Student: The target is a bacterial acylphosphatase: MGEQSFVVRVWGLVQGVGFRYFTRERALQLGLRGHAYNLEDGSVEILICGPEQSVQMMLGWLERGPRTAEVTRMEYEVAPPPKGSGFHTN

The starting minibinder is: DFFERVFKKDPEFKEIYFGFLKIARRIEKVKLSKKDEKLFDEIRKIFKELNKKKKEPSKKIKKKIKKKLKKLDKIVEKKEKELNQ

Co-folded model of the target and the binder:
Amino acid sequence: MGEQSFVVRVWGLVQGVGFRYFTRERALQLGLRGHAYNLEDGSVEILICGPEQSVQMMLGWLERGPRTAEVTRMEYEVAPPPKGSGFHTN
Amino acid sequence: DFFERVFKKDPEFKEIYFGFLKIARRIEKVKLSKKDEKLFDEIRKIFKELNKKKKEPSKKIKKKIKKKLKKLDKIVEKKEKELNQ
């Protein structure tokens, strides 16, 4: 069973617009664990971990984001899986 | 997080904010006119500016958002009924 874990960073209109809320909702729907954290520079850090297909679907979704957000730049790389369960926001 | 701090002392603002997010989810299922998209963007920009400037919403700002949300809610409800016909 292939599990993938990525840390993703998104820039744009991504804070104060419900991005973390909808990201958590989508991640839980896909059975993913991790987090979505607002960073001080205005970007959001997302850690996603779970089945390969679900992670790939989530990466695709994150490029666009929810209707309330505007993602202008996204970067991701392989990351250690989260230590706990669930999907958390700061 | 700034908004979470504000939510603790301003439950009205919390209700307004999450009300907006619920409407945004409904909007994904319908098609809005250009005029109605502008209304959605106006609300979104108010939240963006409050968060960017770490500014607690005044009573006047909350009233402004609520009025716009009420109008948007009626628009979305009408579009949802059209899909069910």

Tutor: All structures and binding outcomes here are computed predictions, with no experimental measurements behind them.

Student: Does mutating the binder's Tyr17 to Leu, Glu28 to Phe and Asn51 to Leu compromise recognition?

Tutor: Yes, predicted recognition suffers badly. Originally, Tyr17 and Glu28 hydrogen-bond to the target backbone at Gly18 and Arg67, while Asn51 rests against target Gly16. The replacements cannot form side-chain hydrogen bonds, but with no reliable placement for this mutant, the cause stays uncertain.

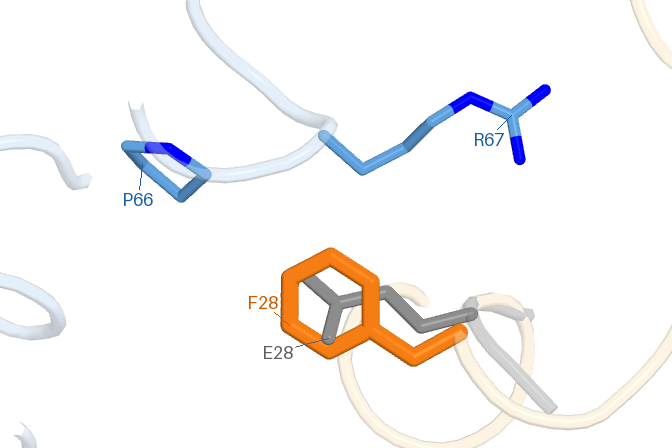
Glu28 to Phe, overlaid on the starting pose near target Pro66 and Arg67, with the old side chain gray, the new one orange and target residues blue. Throughout, dashed lines are the polar contacts of just the one model drawn; the discussion ignores those that don't recur across predictions.

Student: What's the verdict on Glu4 to Thr, Glu37 to Tyr and Asn51 to Thr?

Tutor: Unfavorable: much weaker predicted binding, again without a trustworthy pose. Tyrosine cannot keep Glu37's salt bridge to target Arg67, which may matter, but the three mutations are not separated.

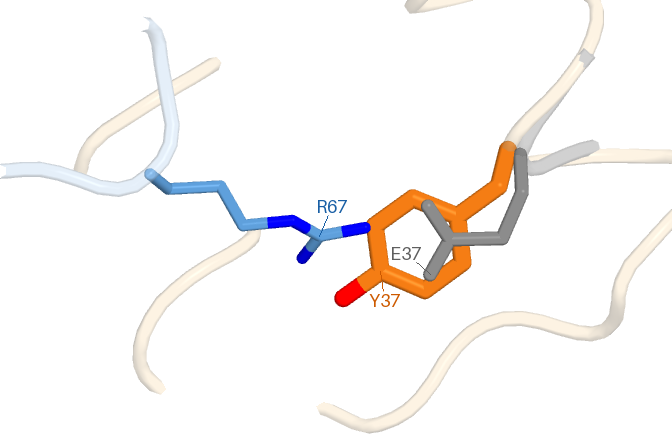
Glu37 to Tyr, overlaid on the starting pose beside target Arg67.

Student: Is the Lys48 to Ala mutant worse than the starting design?

Tutor: No, it is predicted to be far better and becomes the current lead. Lys48, on the binder's third helix, lies against target Leu13; alanine only brushes Leu13 and the Gln15 to Val17 loop. Some contacts elsewhere disappear, so perhaps the benefit is removing a long, charged side chain from beside hydrophobic residues.

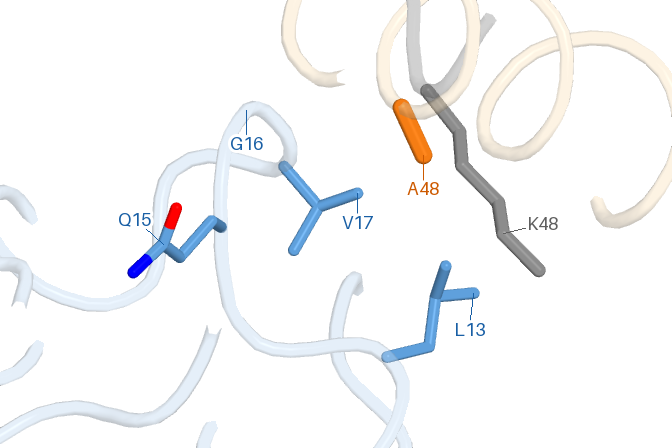
Lys48 to Ala, with target Leu13, Gln15, Gly16 and Val17.

Student: Does Phe40 to Ile compromise recognition?

Tutor: Yes, predicted recognition declines. Phe40 covers target Arg67 and Thr68, whereas isoleucine hardly reaches Arg67. The binder's Arg44 also loses its hydrogen bond to the target's Thr68 backbone, so isoleucine may unsettle its neighbors.

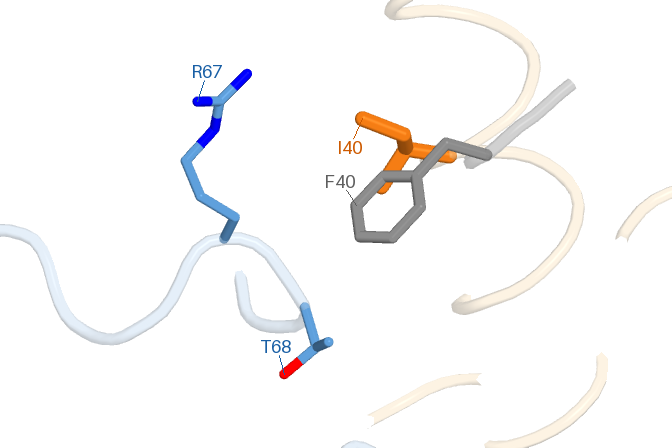
Phe40 to Ile, with target Arg67 and Thr68.

Student: How do Tyr17 to Phe, Ile27 to Leu and Phe40 to Leu fare together?

Tutor: Favorably: predicted binding strengthens, and all three carry forward. On the second helix, Phe17 trades the hydrogen bond to target Gly18 for hydrophobic contact with target Val17, and Leu27 keeps the packing against target Arg67. Leu40 only grazes Arg67, so a ring there is evidently dispensable. No single mutation can take the credit.

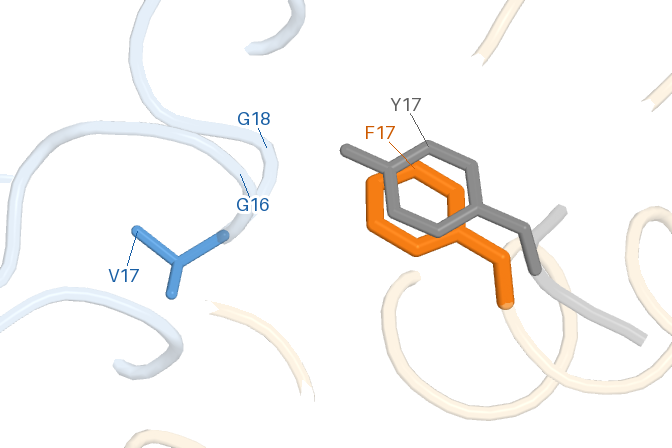
Tyr17 to Phe, with target Gly16, Val17 and Gly18.

Student: Is the Ala24 to Gly mutant worse than the current lead?

Tutor: No, it is predicted to be better and takes over. Ala24 touches target Phe22; glycine gives that up and sits lightly by target Arg67 and Thr68, while the binder's Leu21 regains contact with target Gly18. Glycine usually destabilizes helices, but losing the methyl may let this one settle more snugly.

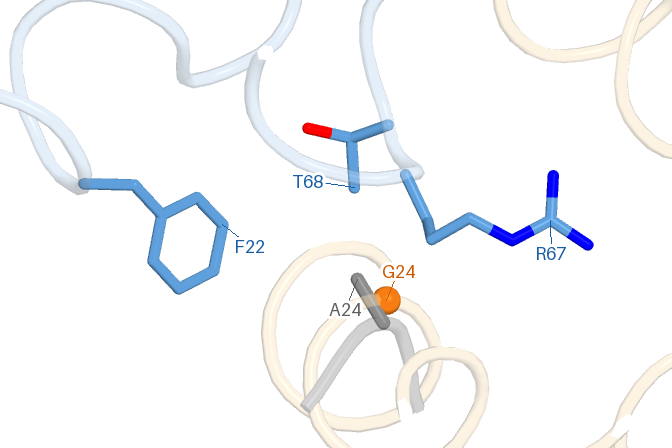
Ala24 to Gly, with target Phe22, Arg67 and Thr68.

Student: Do Phe17 to Ala, Phe18 to Leu and Leu40 to Tyr compromise recognition?

Tutor: Yes, in the prediction they do. Phe17 rests on target Gly16 and Val17, and Phe18 on target Tyr21; neither replacement keeps steady contact. Tyr40 adds hydrogen bonds to the target backbone at Arg67 and Thr68, but these may not repay the lost hydrophobic packing.

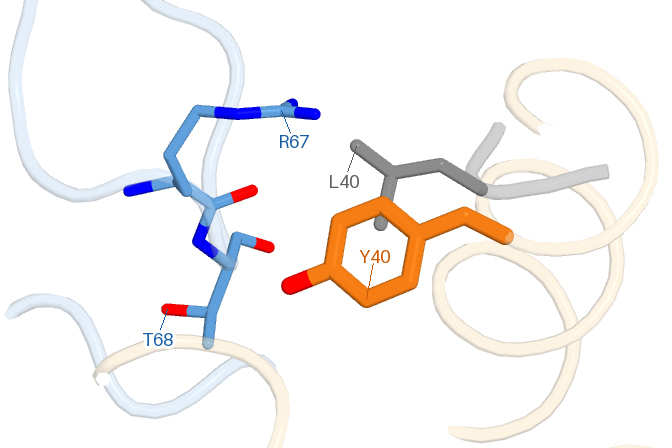
Leu40 to Tyr, with target Arg67 and Thr68.

Student: What's the binding verdict on Leu27 to Glu?

Tutor: Unfavorable: predicted binding is far weaker, although glutamate forms a salt bridge with target Arg67. Leucine packs against that same residue, suggesting that nonpolar contact is worth more here than a charge pair, which is costly to strip of water.

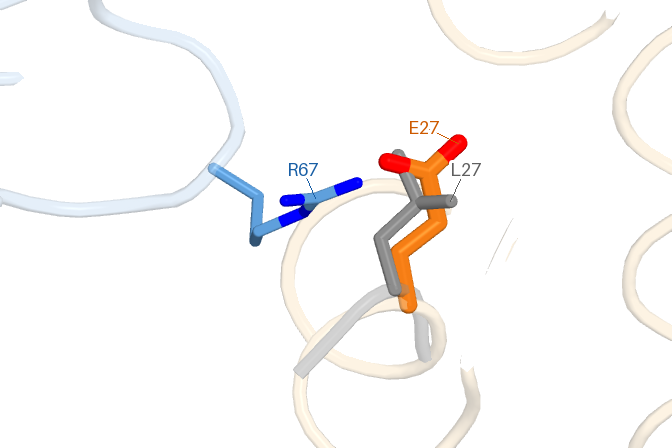
Leu27 to Glu, beside target Arg67.

Student: Is the Phe47 to Gln mutant any worse?

Tutor: No, it is predicted to be equivalent, and the current lead stays. Phe47 only skims target Gly16 and Val17. Glutamine hydrogen-bonds to the Gly16 backbone, but the binder's Phe17 loses contact there, so the effects may cancel.

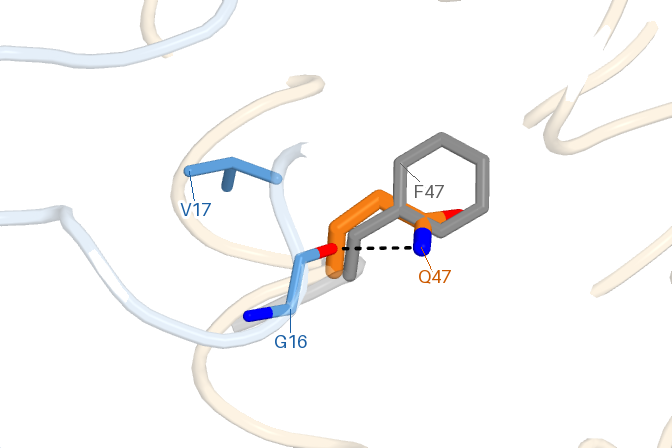
Phe47 to Gln, with target Gly16 and Val17.

Student: Does Arg44 to Leu compromise recognition?

Tutor: Yes, severely, according to the prediction. Arg44 lies along target Leu13, Thr68, Ala69 and Glu70, and hydrogen-bonds to the target backbone from Arg67 through Ala69. Leucine keeps only the packing with Leu13 and Thr68. Those bonds probably outweigh any repulsion between Arg44 and target Arg67.

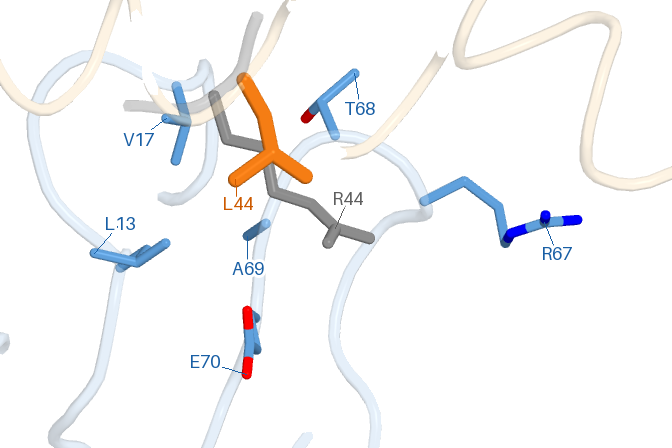
Arg44 to Leu, with target Leu13 and Arg67 through Glu70.

Student: And the verdict on Asn51 to Ser?

Tutor: Indifferent: no real change in predicted binding, so it is not kept. Asn51 leans on target Gly16, while serine just brushes Gln15 and Gly16. That packing seems to contribute little.

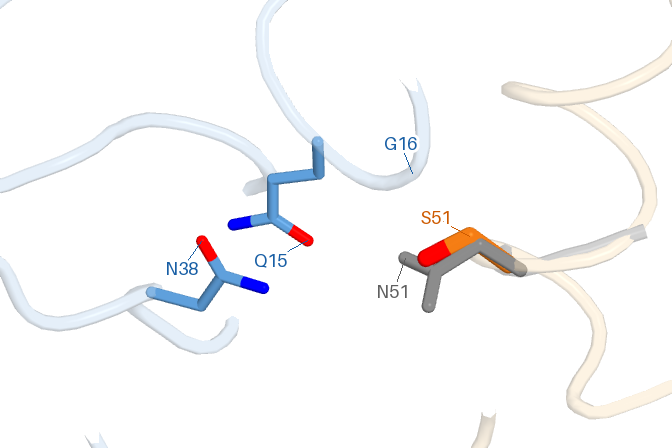
Asn51 to Ser, with target Gln15, Gly16 and Asn38.

Student: Is the Leu40 to Arg mutant worse than the current lead?

Tutor: Yes, it is predicted to be worse. Arginine turns a glancing contact into a hydrogen bond to the target's Arg67 backbone, but the binder's Glu37 loses its salt bridge to Arg67, and Glu28 forms one instead. Extra positive charge may disturb this patch.

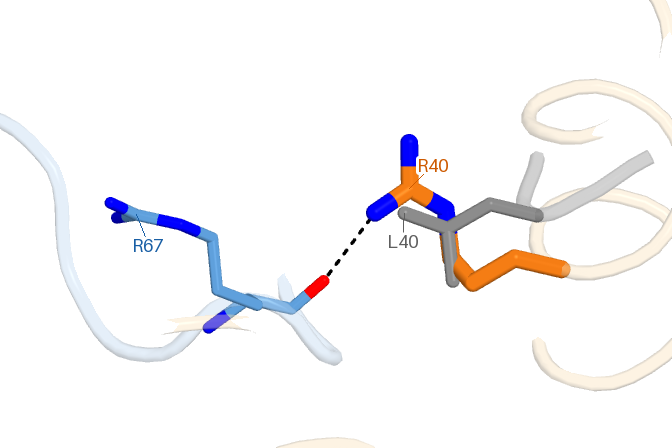
Leu40 to Arg, beside target Arg67.

Student: Do Phe18 to Gln, Leu27 to Ala and Glu28 to Pro compromise recognition?

Tutor: Yes, predicted recognition drops. Ala27 and Pro28 both touch target Arg67, but Gln18 loses the ring's contact with target Tyr21. Proline can also distort the second helix, so there are several possible culprits.

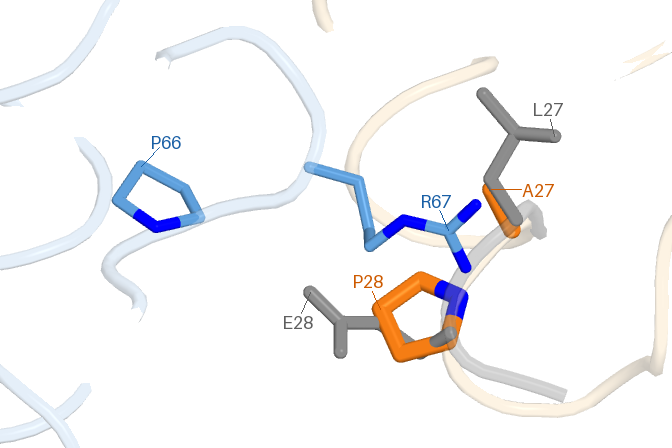
Glu28 to Pro and Leu27 to Ala, with target Pro66 and Arg67.

Student: What's the verdict on Phe17 to Trp, Leu21 to Asn and Arg44 to Lys?

Tutor: Unfavorable: much weaker predicted binding. Leu21 nestles among target Gly18, Tyr21, Phe22 and Thr68; asparagine retains only Phe22. Trp17 shifts to target Gly18, and Lys44 keeps a backbone hydrogen bond only to target Ala69. Both hydrophobic and polar contacts thin out, and either could be responsible.

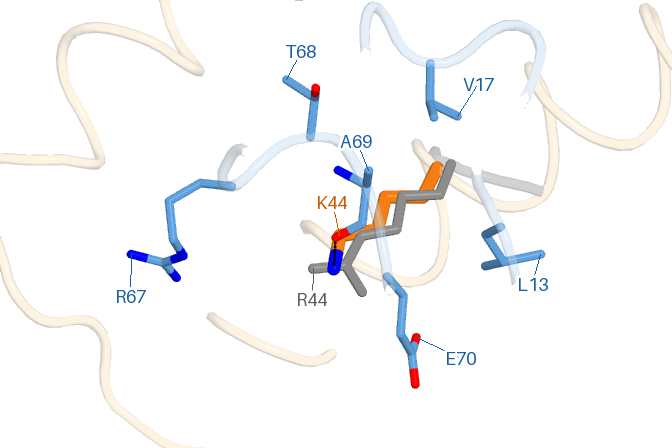
Arg44 to Lys, with target Leu13 and Arg67 through Glu70.

Student: Is the mutant with Phe3 to Asn, Phe17 to Met and Ala48 to Val worse?

Tutor: No, it is predicted to be about equal, leaving the current lead in place. Asn3 loses contact with target Gly16 and Met17 hardly touches it, while Val48 packs against target Leu13. That gain may offset the losses, or the rings may matter little.

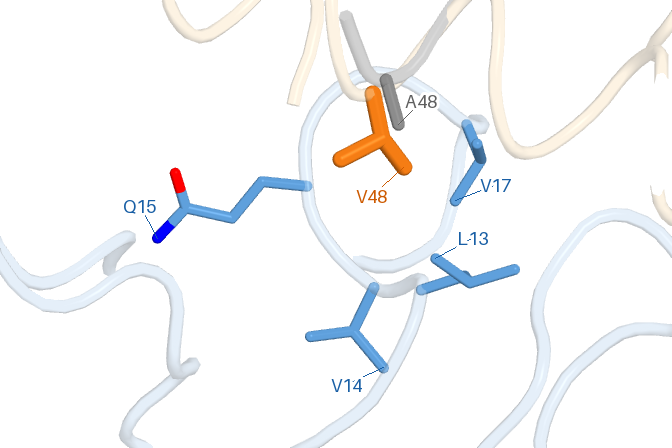
Ala48 to Val, with target Leu13, Val14, Gln15 and Val17.

Student: Does Arg44 to His compromise recognition?

Tutor: Yes, predicted recognition falls sharply. Histidine still hydrogen-bonds to the target backbone at Arg67 and Thr68, but loses Leu13, Ala69 and Glu70. Arginine's reach therefore seems to matter alongside its hydrogen bonding.

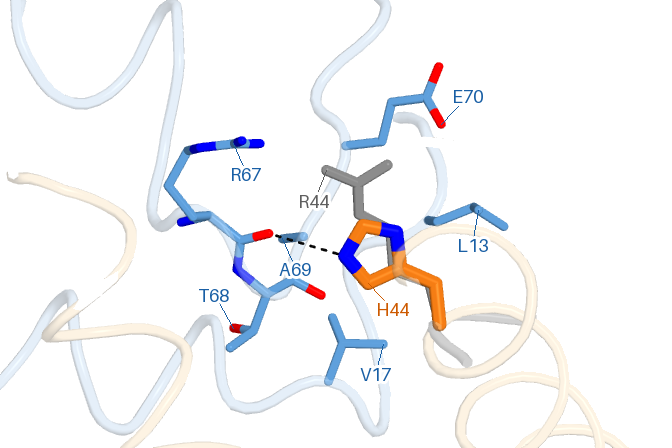
Arg44 to His, with target Leu13 and Arg67 through Glu70.

Student: Which design comes out best?

Tutor: The one combining Tyr17 to Phe, Ala24 to Gly, Ile27 to Leu, Phe40 to Leu and Lys48 to Ala. It is predicted to bind far better than the starting design, with a confidently modelled interface: DFFERVFKKDPEFKEIFFGFLKIGRRLEKVKLSKKDEKLLDEIRKIFAELNKKKKEPSKKIKKKIKKKLKKLDKIVEKKEKELNQ

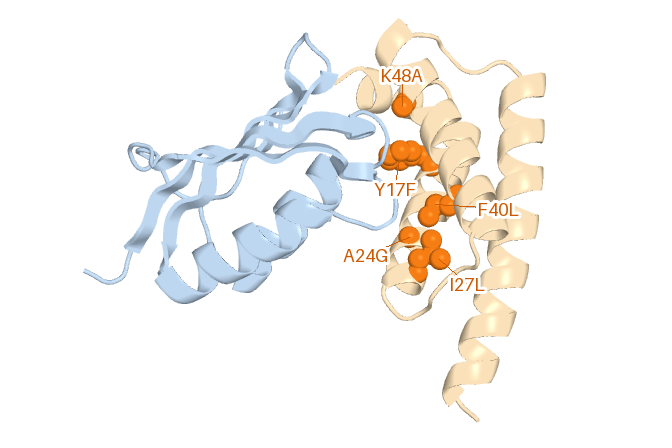
The final complex, with the target pale blue, the binder pale orange and mutated side chains as orange spheres.

Student: So what does this target want from a binder?

Tutor: The predictions favor arginine at binder position 44, long enough to reach target Leu13 and bond along the Arg67 to Ala69 backbone. They favor nonpolar Leu27 against target Arg67, glycine at 24, and a small, uncharged residue at 48.

The best design also places Phe17, Phe18 and Leu21 on the target's Gly16 to Phe22 stretch, though these are only mutated in combinations. Its Asp1, Arg25 and Glu37 form salt bridges with target Arg20, Glu25 and Arg67, respectively, of uncertain individual value. Binder positions 47 and 51 tolerate glutamine and serine.

The predictions argue against replacing Arg44, or placing glutamate at 27, lysine at 48, or isoleucine or arginine at 40. A new hydrogen bond or salt bridge does not by itself ensure stronger predicted binding.